Review of minibinder variants against a bacterial Tram-like protein

Target, a bacterial Tram-like protein or one domain of it: MNQELSDILIKHGLVLKNTKFLDIHAFSKKKKLICIYGENTNKQCCLILFSFTKSKILLKESLDFEDIFQNISQTLDLNFQNYFIFHQALICSKAKEYLATKGIKNHAFM

Starting minibinder: MTEEDLIGIAKYLQGNVYLASEEEKERFLRKMRKKMKKKGADVSLKEVEDLIVIYLILFDEARENGDYEKLRRDIEGNGPLKALAEVAKPEQ

Computed backbone of the complex, before any changes:
């Protein structure tokens, strides 16, 4: 798992330090999610969600991801400078556009 | 070292140091220290971790600027960093 996540991050130009894994079950009932936060090389806090769901990501899923990020930020009382979703599934254009309007970057892996 | 080797080293180091449990990280650092000593670099566990951070920073700069030749020169000019890169290099 650690090597697979590192491969995804490096392929998308994300080098992280001082990372911590979050227990995503405290914030969502969704399956196949892994959540970490860490610091990039510019000392910016990044909140990152990995989705291993194979079903196409539609607008509803994007709304759910935003809600998860907001709840994490509020619970931890942290301001994140970067939000990332790395996803195995395809993403529809409306979902991708919605994430962009909320400042959430998305990258497909696979 | 090829560009692919340099990328593979970054993936290997990040995965084992920053995307691993504390126990997995400690075991990894001890393993790397032992391998580096066999290559002639006698460094502490703290120095191994510091060198990994240095490699990742230099790698990110090389990736950002598209200049992996500079990364190669930086590695060659630093004996302990070179030892780290050699023991972390993916097998062919």
């Amino acid at each position: 798992m650690n090597q697979e996540l590192s491969d995804i991050l490096i392929k998308h130009g994300l080098v992280l330090k001082n990372t911590k894994f979050l227990d995503i079950h405290a914030f969502s009932k969704k399956k196949k999610l892994i959540c970490i936060y860490g610091e990039n090389t510019n000392k910016q806090c990044c909140l990152i969600l990995f989705s291993f769901t194979k079903s196409k990501i539609l607008l509803k899923e994007s709304l759910d991801f935003e809600d998860i990020f907001q709840n994490i930020s509020q619970t931890l009382d942290l301001n994140f400078q970067n939000y990332f979703i790395f996803h195995q599934a395809l993403i529809c254009s409306k979902a991708k556009e919605y994430l962009a309007t909320k400042g959430i970057k998305n990258h497909a892996f696979m | 070292m090829t560009e692919e080797d340099l990328i593979g080293i970054a993936k290997y180091l990040q995965g084992n140091v920053y995307l691993a449990s504390e126990e997995e990280k400690e075991r990894f650092l001890r393993k790397m220290r032992k391998k580096m000593k066999k290559k002639g670099a006698d460094v502490s566990l703290k120095e191994v971790e510091d060198l990994i951070v240095i490699y990742l920073i230099l790698f990110d700069e090389a990736r950002e600027n598209g200049d992996y030749e500079k990364l190669r020169r930086d590695i060659e000019g630093n004996g302990p960093l070179k030892a780290l890169a050699e023991v972390a290099k993916p097998e062919q």

Nothing was assayed; all structures and effects on binding were predicted by a model.

1. When introduced into the starting binder, A20K and I57M impaired predicted binding. Binder A20, in the loop after helix 1, had only grazed target N2 and F21, and I57 in helix 3 had grazed target K17. The variant could not be placed reliably and was dropped. Such marginal contacts did not explain the loss or show which substitution caused it.

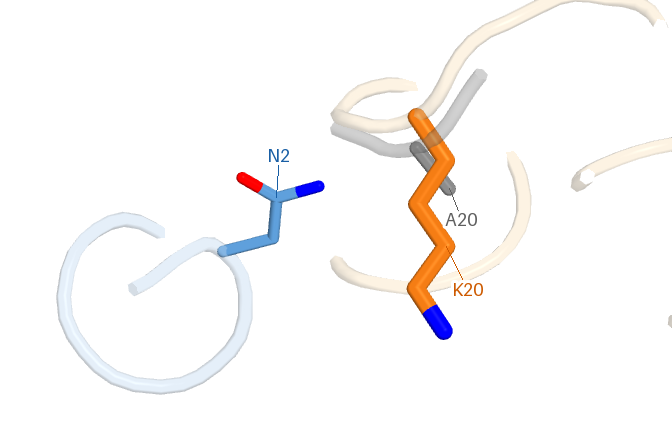
Binder A20K is shown near target N2, with the old side chain gray, the new one orange and the target blue. In every panel, a dashed line is a polar contact in that particular model; the description keeps to bonds found in a majority of the models.

2. Versus the starting design, the K11F/F59E variant was predicted to be a far weaker binder. Binder K11 in helix 1 had rested on target D7 and I10, and F59 in helix 3 on target I10 and V15. No dependable complex emerged. A carboxylate would probably suit that hydrophobic surface poorly, although the rigid ring at position 11 could also have been responsible.

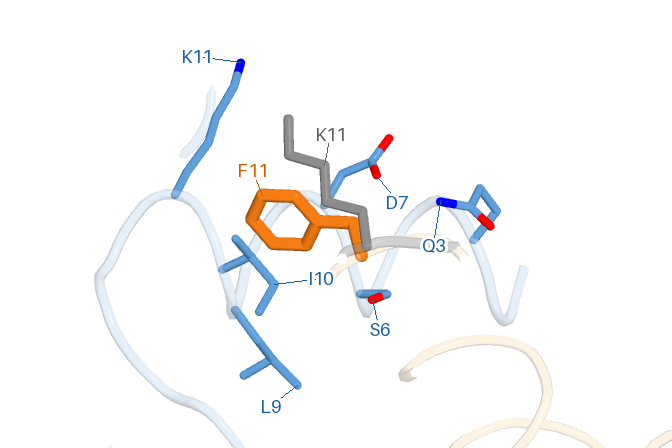
Binder K11F is overlaid on the earlier design's pose, near target Q3, S6, D7 and I10.

3. D60V was tried next; binding held about steady, per the model. Binder D60 in helix 3 had touched target V15 and T41 and hydrogen-bonded to T41. Valine kept only the V15 contact, while new contacts appeared elsewhere, including binder A10 with target I10 and binder Y18 with target L16. The hydrogen bond appeared dispensable or compensated for, and the starting design remained the best design so far.

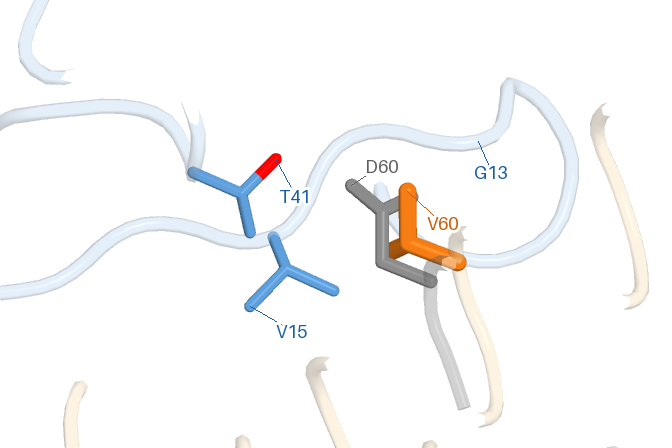
Binder D60V is shown with target G13, V15 and T41.

4. K11V with Q14R was flagged for a large loss of predicted affinity. Binder Q14 in helix 1 had lain against target I10 and hydrogen-bonded to the backbone of target L16. The model found no convincing placement for the variant. Arginine may have been too long for that bond, while valine at position 11 had less reach than lysine and less preference for a helix.

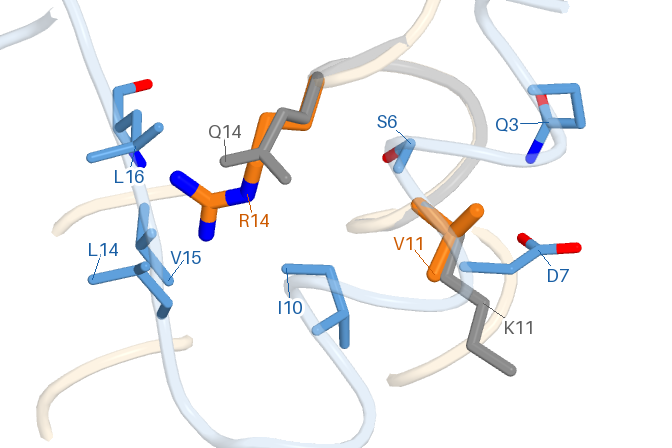
Binder K11V and Q14R are overlaid on the earlier design's pose, near target S6, D7, I10 and L16.

5. When introduced together, G15Q and R63A weakened modelled binding. The backbone of binder G15 in helix 1 had hydrogen-bonded to target N2 and S6, and R63 in helix 3 had bonded to the backbone of target G13. The new arrangement was uncertain. Glutamine may have crowded a close approach, and alanine was probably too short to reach the target loop.

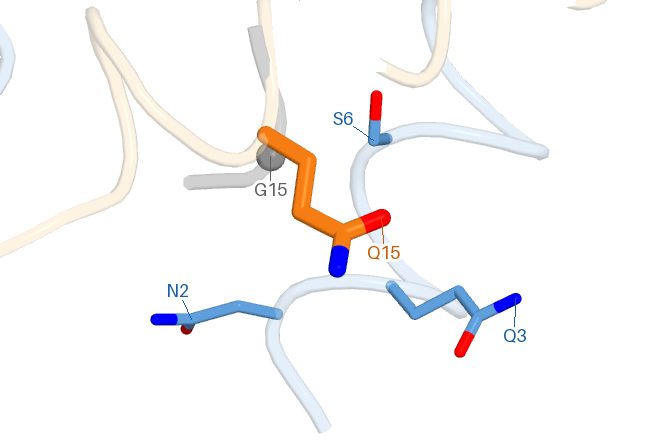
Binder G15Q is shown with target N2, Q3 and S6.

6. Versus the best design so far, the L19R/F59R variant was expected to bind far more weakly. Binder L19, in the loop after helix 1, had nestled against target N2, L5, S6 and L9, while F59 covered target I10 and V15. No reliable binding mode was found. Both substitutions put a charge where a hydrophobic side chain had met largely nonpolar surface, so either could have accounted for the loss.

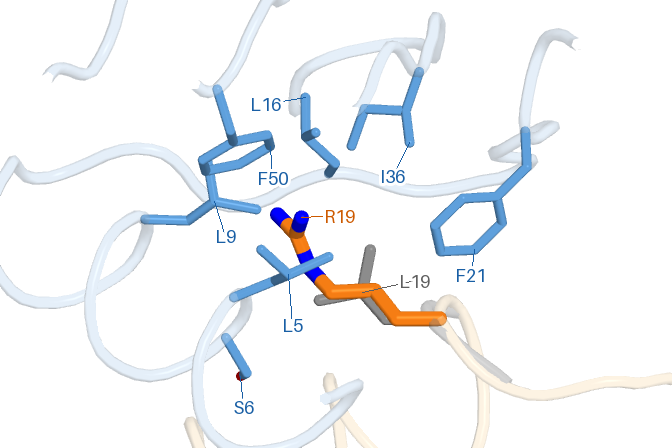
Binder L19R is overlaid on the earlier design's pose, near target L5, S6, L9 and F21.

7. Y12R and L56F were tried together; binding dropped, per the model. Binder Y12 in helix 1 had only brushed target Q3, and L56 in helix 3 had brushed target V15. The variant's position on the target was unresolved. A larger ring at position 56 might have disturbed nearby packing, but the contacts offered no clear explanation.

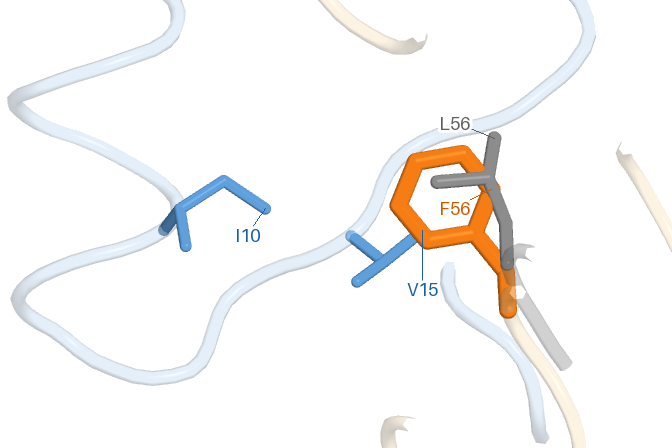
Binder L56F is shown with target I10 and V15.

8. Q14V with F59W was flagged for a steep fall in computed affinity. Valine had no polar side-chain group to replace the hydrogen bond from binder Q14 to the backbone of target L16. Tryptophan kept position 59 aromatic but may have been too bulky beside target I10 and V15. The variant gave no trustworthy complex, the effects could not be separated, and the starting design stayed in place.

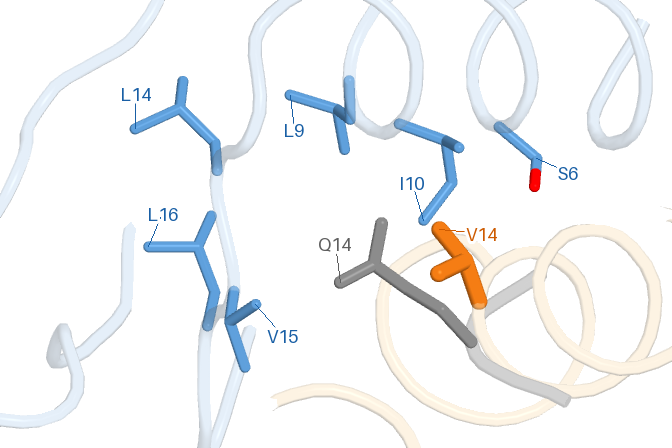
Binder Q14V is shown with target S6, I10, L14 and L16.

9. When introduced into the binder, D60V and R63F greatly improved predicted binding. Binder V60 sat against target V15 and T41. At position 63, arginine's hydrogen bond to the backbone of target G13 gave way to a ring lying across target K11, H12 and G13, where a helix ends in a loop. Because D60V alone had been about neutral, the gain probably came from F63 covering this surface, alone or in cooperation with V60. Both substitutions were carried forward.

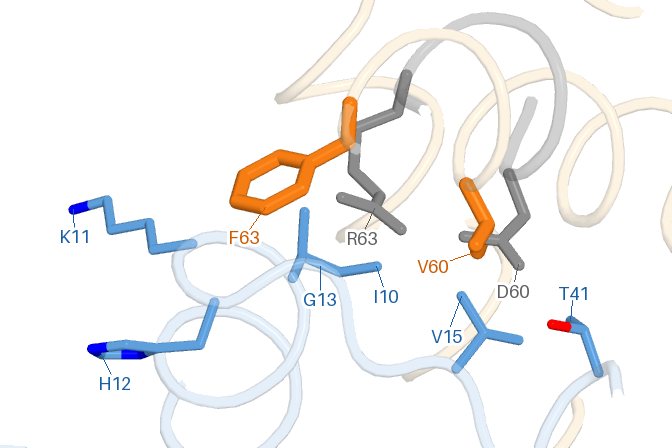
Binder D60V and R63F are shown with target K11, H12, G13, V15 and T41.

10. Versus this updated design, the K11N variant was predicted to be the weaker binder. Binder K11 had by now formed a salt bridge with target D7 and lay along target Q3 and S6. Asparagine hydrogen-bonded to target S6 and the D7 backbone, but the salt bridge and Q3 contact disappeared, as did the bond from binder G15 to target S6. A short, neutral side chain apparently could not replace lysine's reach and charge, and K11 was retained.

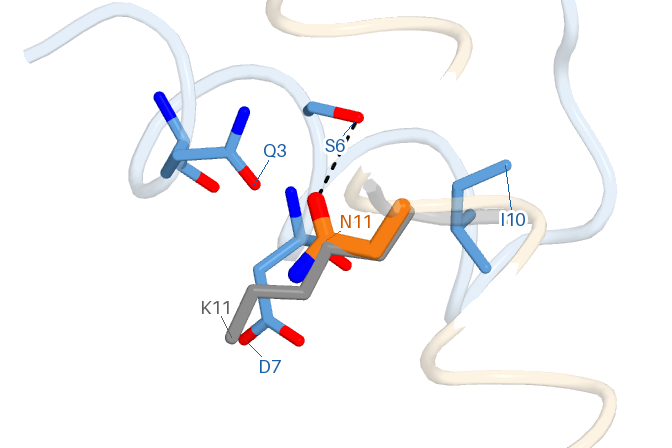
Binder K11N is shown with target Q3, S6, D7 and I10.

11. K11V was tried with Q14Y; binding dropped sharply, per the model. The pair removed both the lysine that bridged to target D7 and the glutamine that hydrogen-bonded to target S6 and the L16 backbone. The model could not settle on a placement. As in variant 4, losing both polar side chains from helix 1 seemed costly, and tyrosine may also have been too large for the space.

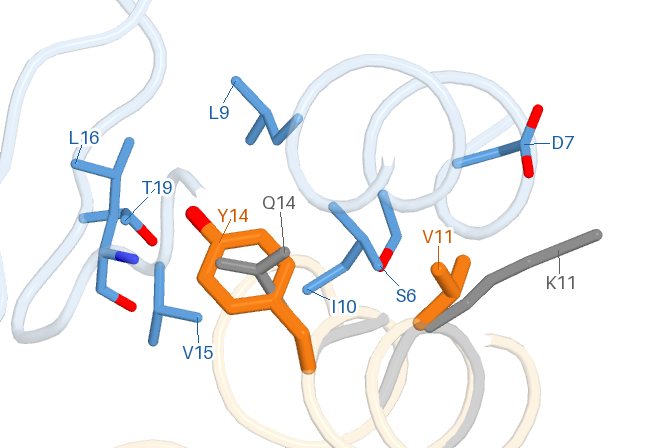
Binder Q14Y and K11V are overlaid on the earlier design's pose, near target S6, D7, I10 and L16.

12. L19R on its own was flagged for a large loss of predicted affinity. Binder L19 had fitted among target N2, L5, S6 and F21, and with arginine no credible complex was obtained. Unlike variant 6, this one isolated the substitution. The likely reason was that a long, charged side chain could not replace leucine against the nonpolar target L5 and F21.

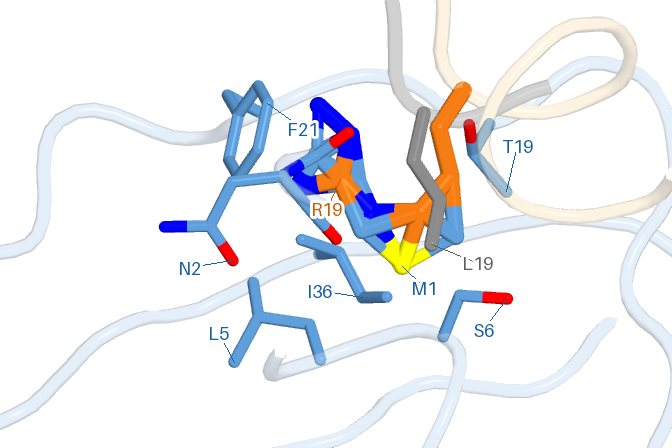
Binder L19R is shown with target N2, L5, S6 and F21.

13. I57E was tried next; binding rose, per the model. Binder I57 had skimmed target T41, and glutamate made only light contact with target K17 and T41. Attraction to the positive K17 was a plausible cause, although no salt bridge appeared. Contacts also shifted elsewhere: binder Q14 traded its hydrogen bond to target S6 for one to the L14 backbone, and binder Y18 gained contact with target V15 but lost its bond to T19. I57E was carried forward.

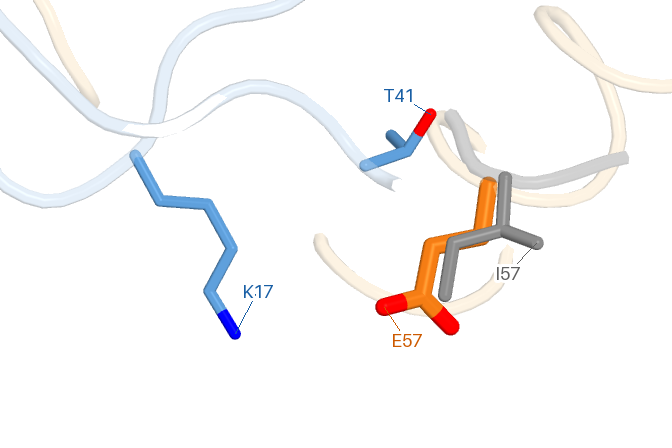
Binder I57E is shown with target K17 and T41.

14. Versus the best design so far, the G15L/E24H variant was computed to bind more weakly. Leucine touched target N2 and Q3 but lacked glycine's backbone hydrogen bond to target S6, and binder K11 lost its packing against target Q3 and S6. Binder E24 in helix 2 had grazed target N2, whereas histidine made no lasting contact. Added bulk at position 15 may have shifted helix 1, although E24H could have contributed. Neither was kept.

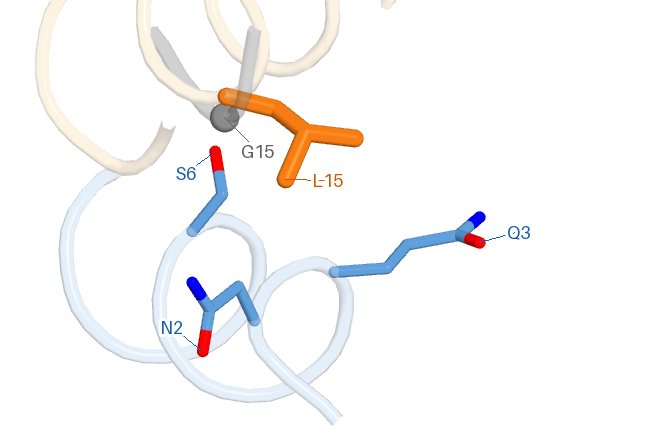
Binder G15L is shown with target N2, Q3 and S6.

15. When introduced together, G15L and L19N severely impaired predicted binding. Binder L19 had contacted target N2, L5, S6, T19 and F21, with a hydrogen bond from its backbone to N2. The variant had no well-defined position on the target. The loss exceeded that of variant 14, which shared G15L, suggesting that the small, polar asparagine was also a poor replacement for this leucine.

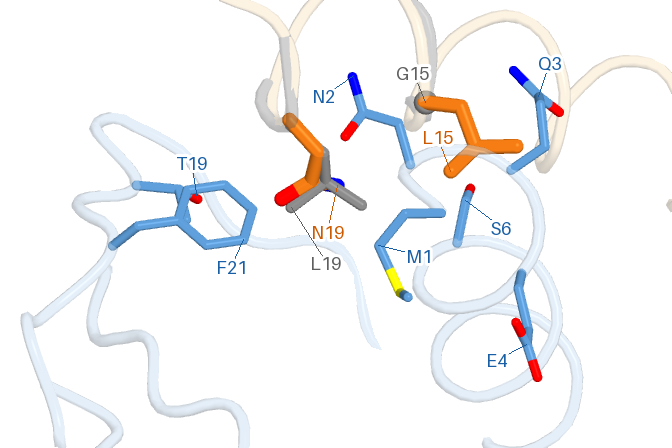
Binder L19N and G15L are overlaid on the earlier design's pose, near target N2, S6, T19 and F21.

16. N16S with F63A was flagged for a large fall in modelled affinity. Binder N16 in helix 1 had only brushed target Q3, and serine formed a hydrogen bond to it. Alanine, however, kept none of the ring's contacts with target K11, H12 and G13. Read alongside variant 9, this pointed to the missing phenylalanine as the likelier cause, though F63A was not tested alone. The pair was dropped.

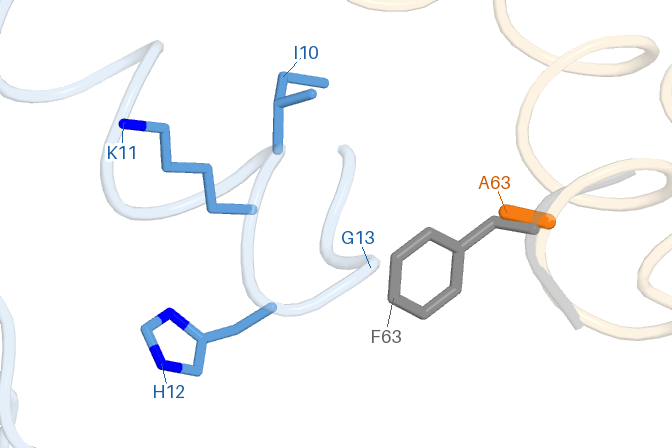
Binder F63A is shown with target I10, K11, H12 and G13.

17. When introduced into the binder, Y12I and V53D improved predicted binding. Binder V53 in helix 3 had scarcely reached target K17, whereas aspartate formed a salt bridge with it. Binder position 12 kept its backbone hydrogen bond to target Q3, and binder Y18 regained its bond to target T19. The charge pair was the most evident explanation and agreed with variant 13, but a contribution from I12 could not be excluded. Both substitutions were kept.

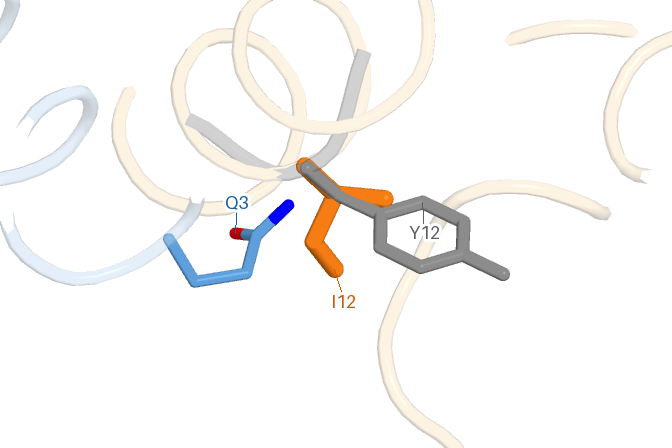
Binder Y12I is shown with target Q3.

Variant 17 was the best design overall. It carried Y12I, V53D, I57E, D60V and R63F, had a confidently modelled interface, and was predicted to bind far better than the starting design.

Final sequence: MTEEDLIGIAKILQGNVYLASEEEKERFLRKMRKKMKKKGADVSLKEVEDLIDIYLELFVEAFENGDYEKLRRDIEGNGPLKALAEVAKPEQ

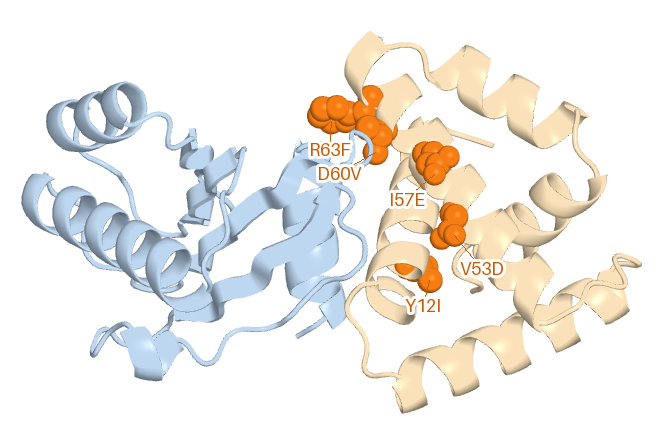
The final complex is shown with the target pale blue, the binder pale orange and the side chains that differ from the start as orange spheres.

The predictions favored a binder that held helix 1 and the following loop close to the target's first helix and the loop beyond it. The preferred binder residues there were a long, positive K11 beside target D7, a Q14 able to hydrogen-bond to the backbone of target L14 and L16, a small G15 against target S6, and a hydrophobic L19 against target L5 and L9. Binder Y18 lay along target V15, L16 and K17 but was never varied.

On helix 3, the predictions favored F59 against target I10 and an aromatic F63 across target K11, H12 and G13, with valine acceptable at position 60 beside target V15 and T41. They also favored acidic side chains at binder positions 53 and 57, near target K17.

The clearest things to avoid were arginine at binder position 19 and asparagine at position 11, each of which lowered predicted binding on its own. Paired substitutions argued, less directly, against replacing Q14, adding bulk at G15, putting a charge or a larger ring at F59, or trimming F63 to a small side chain.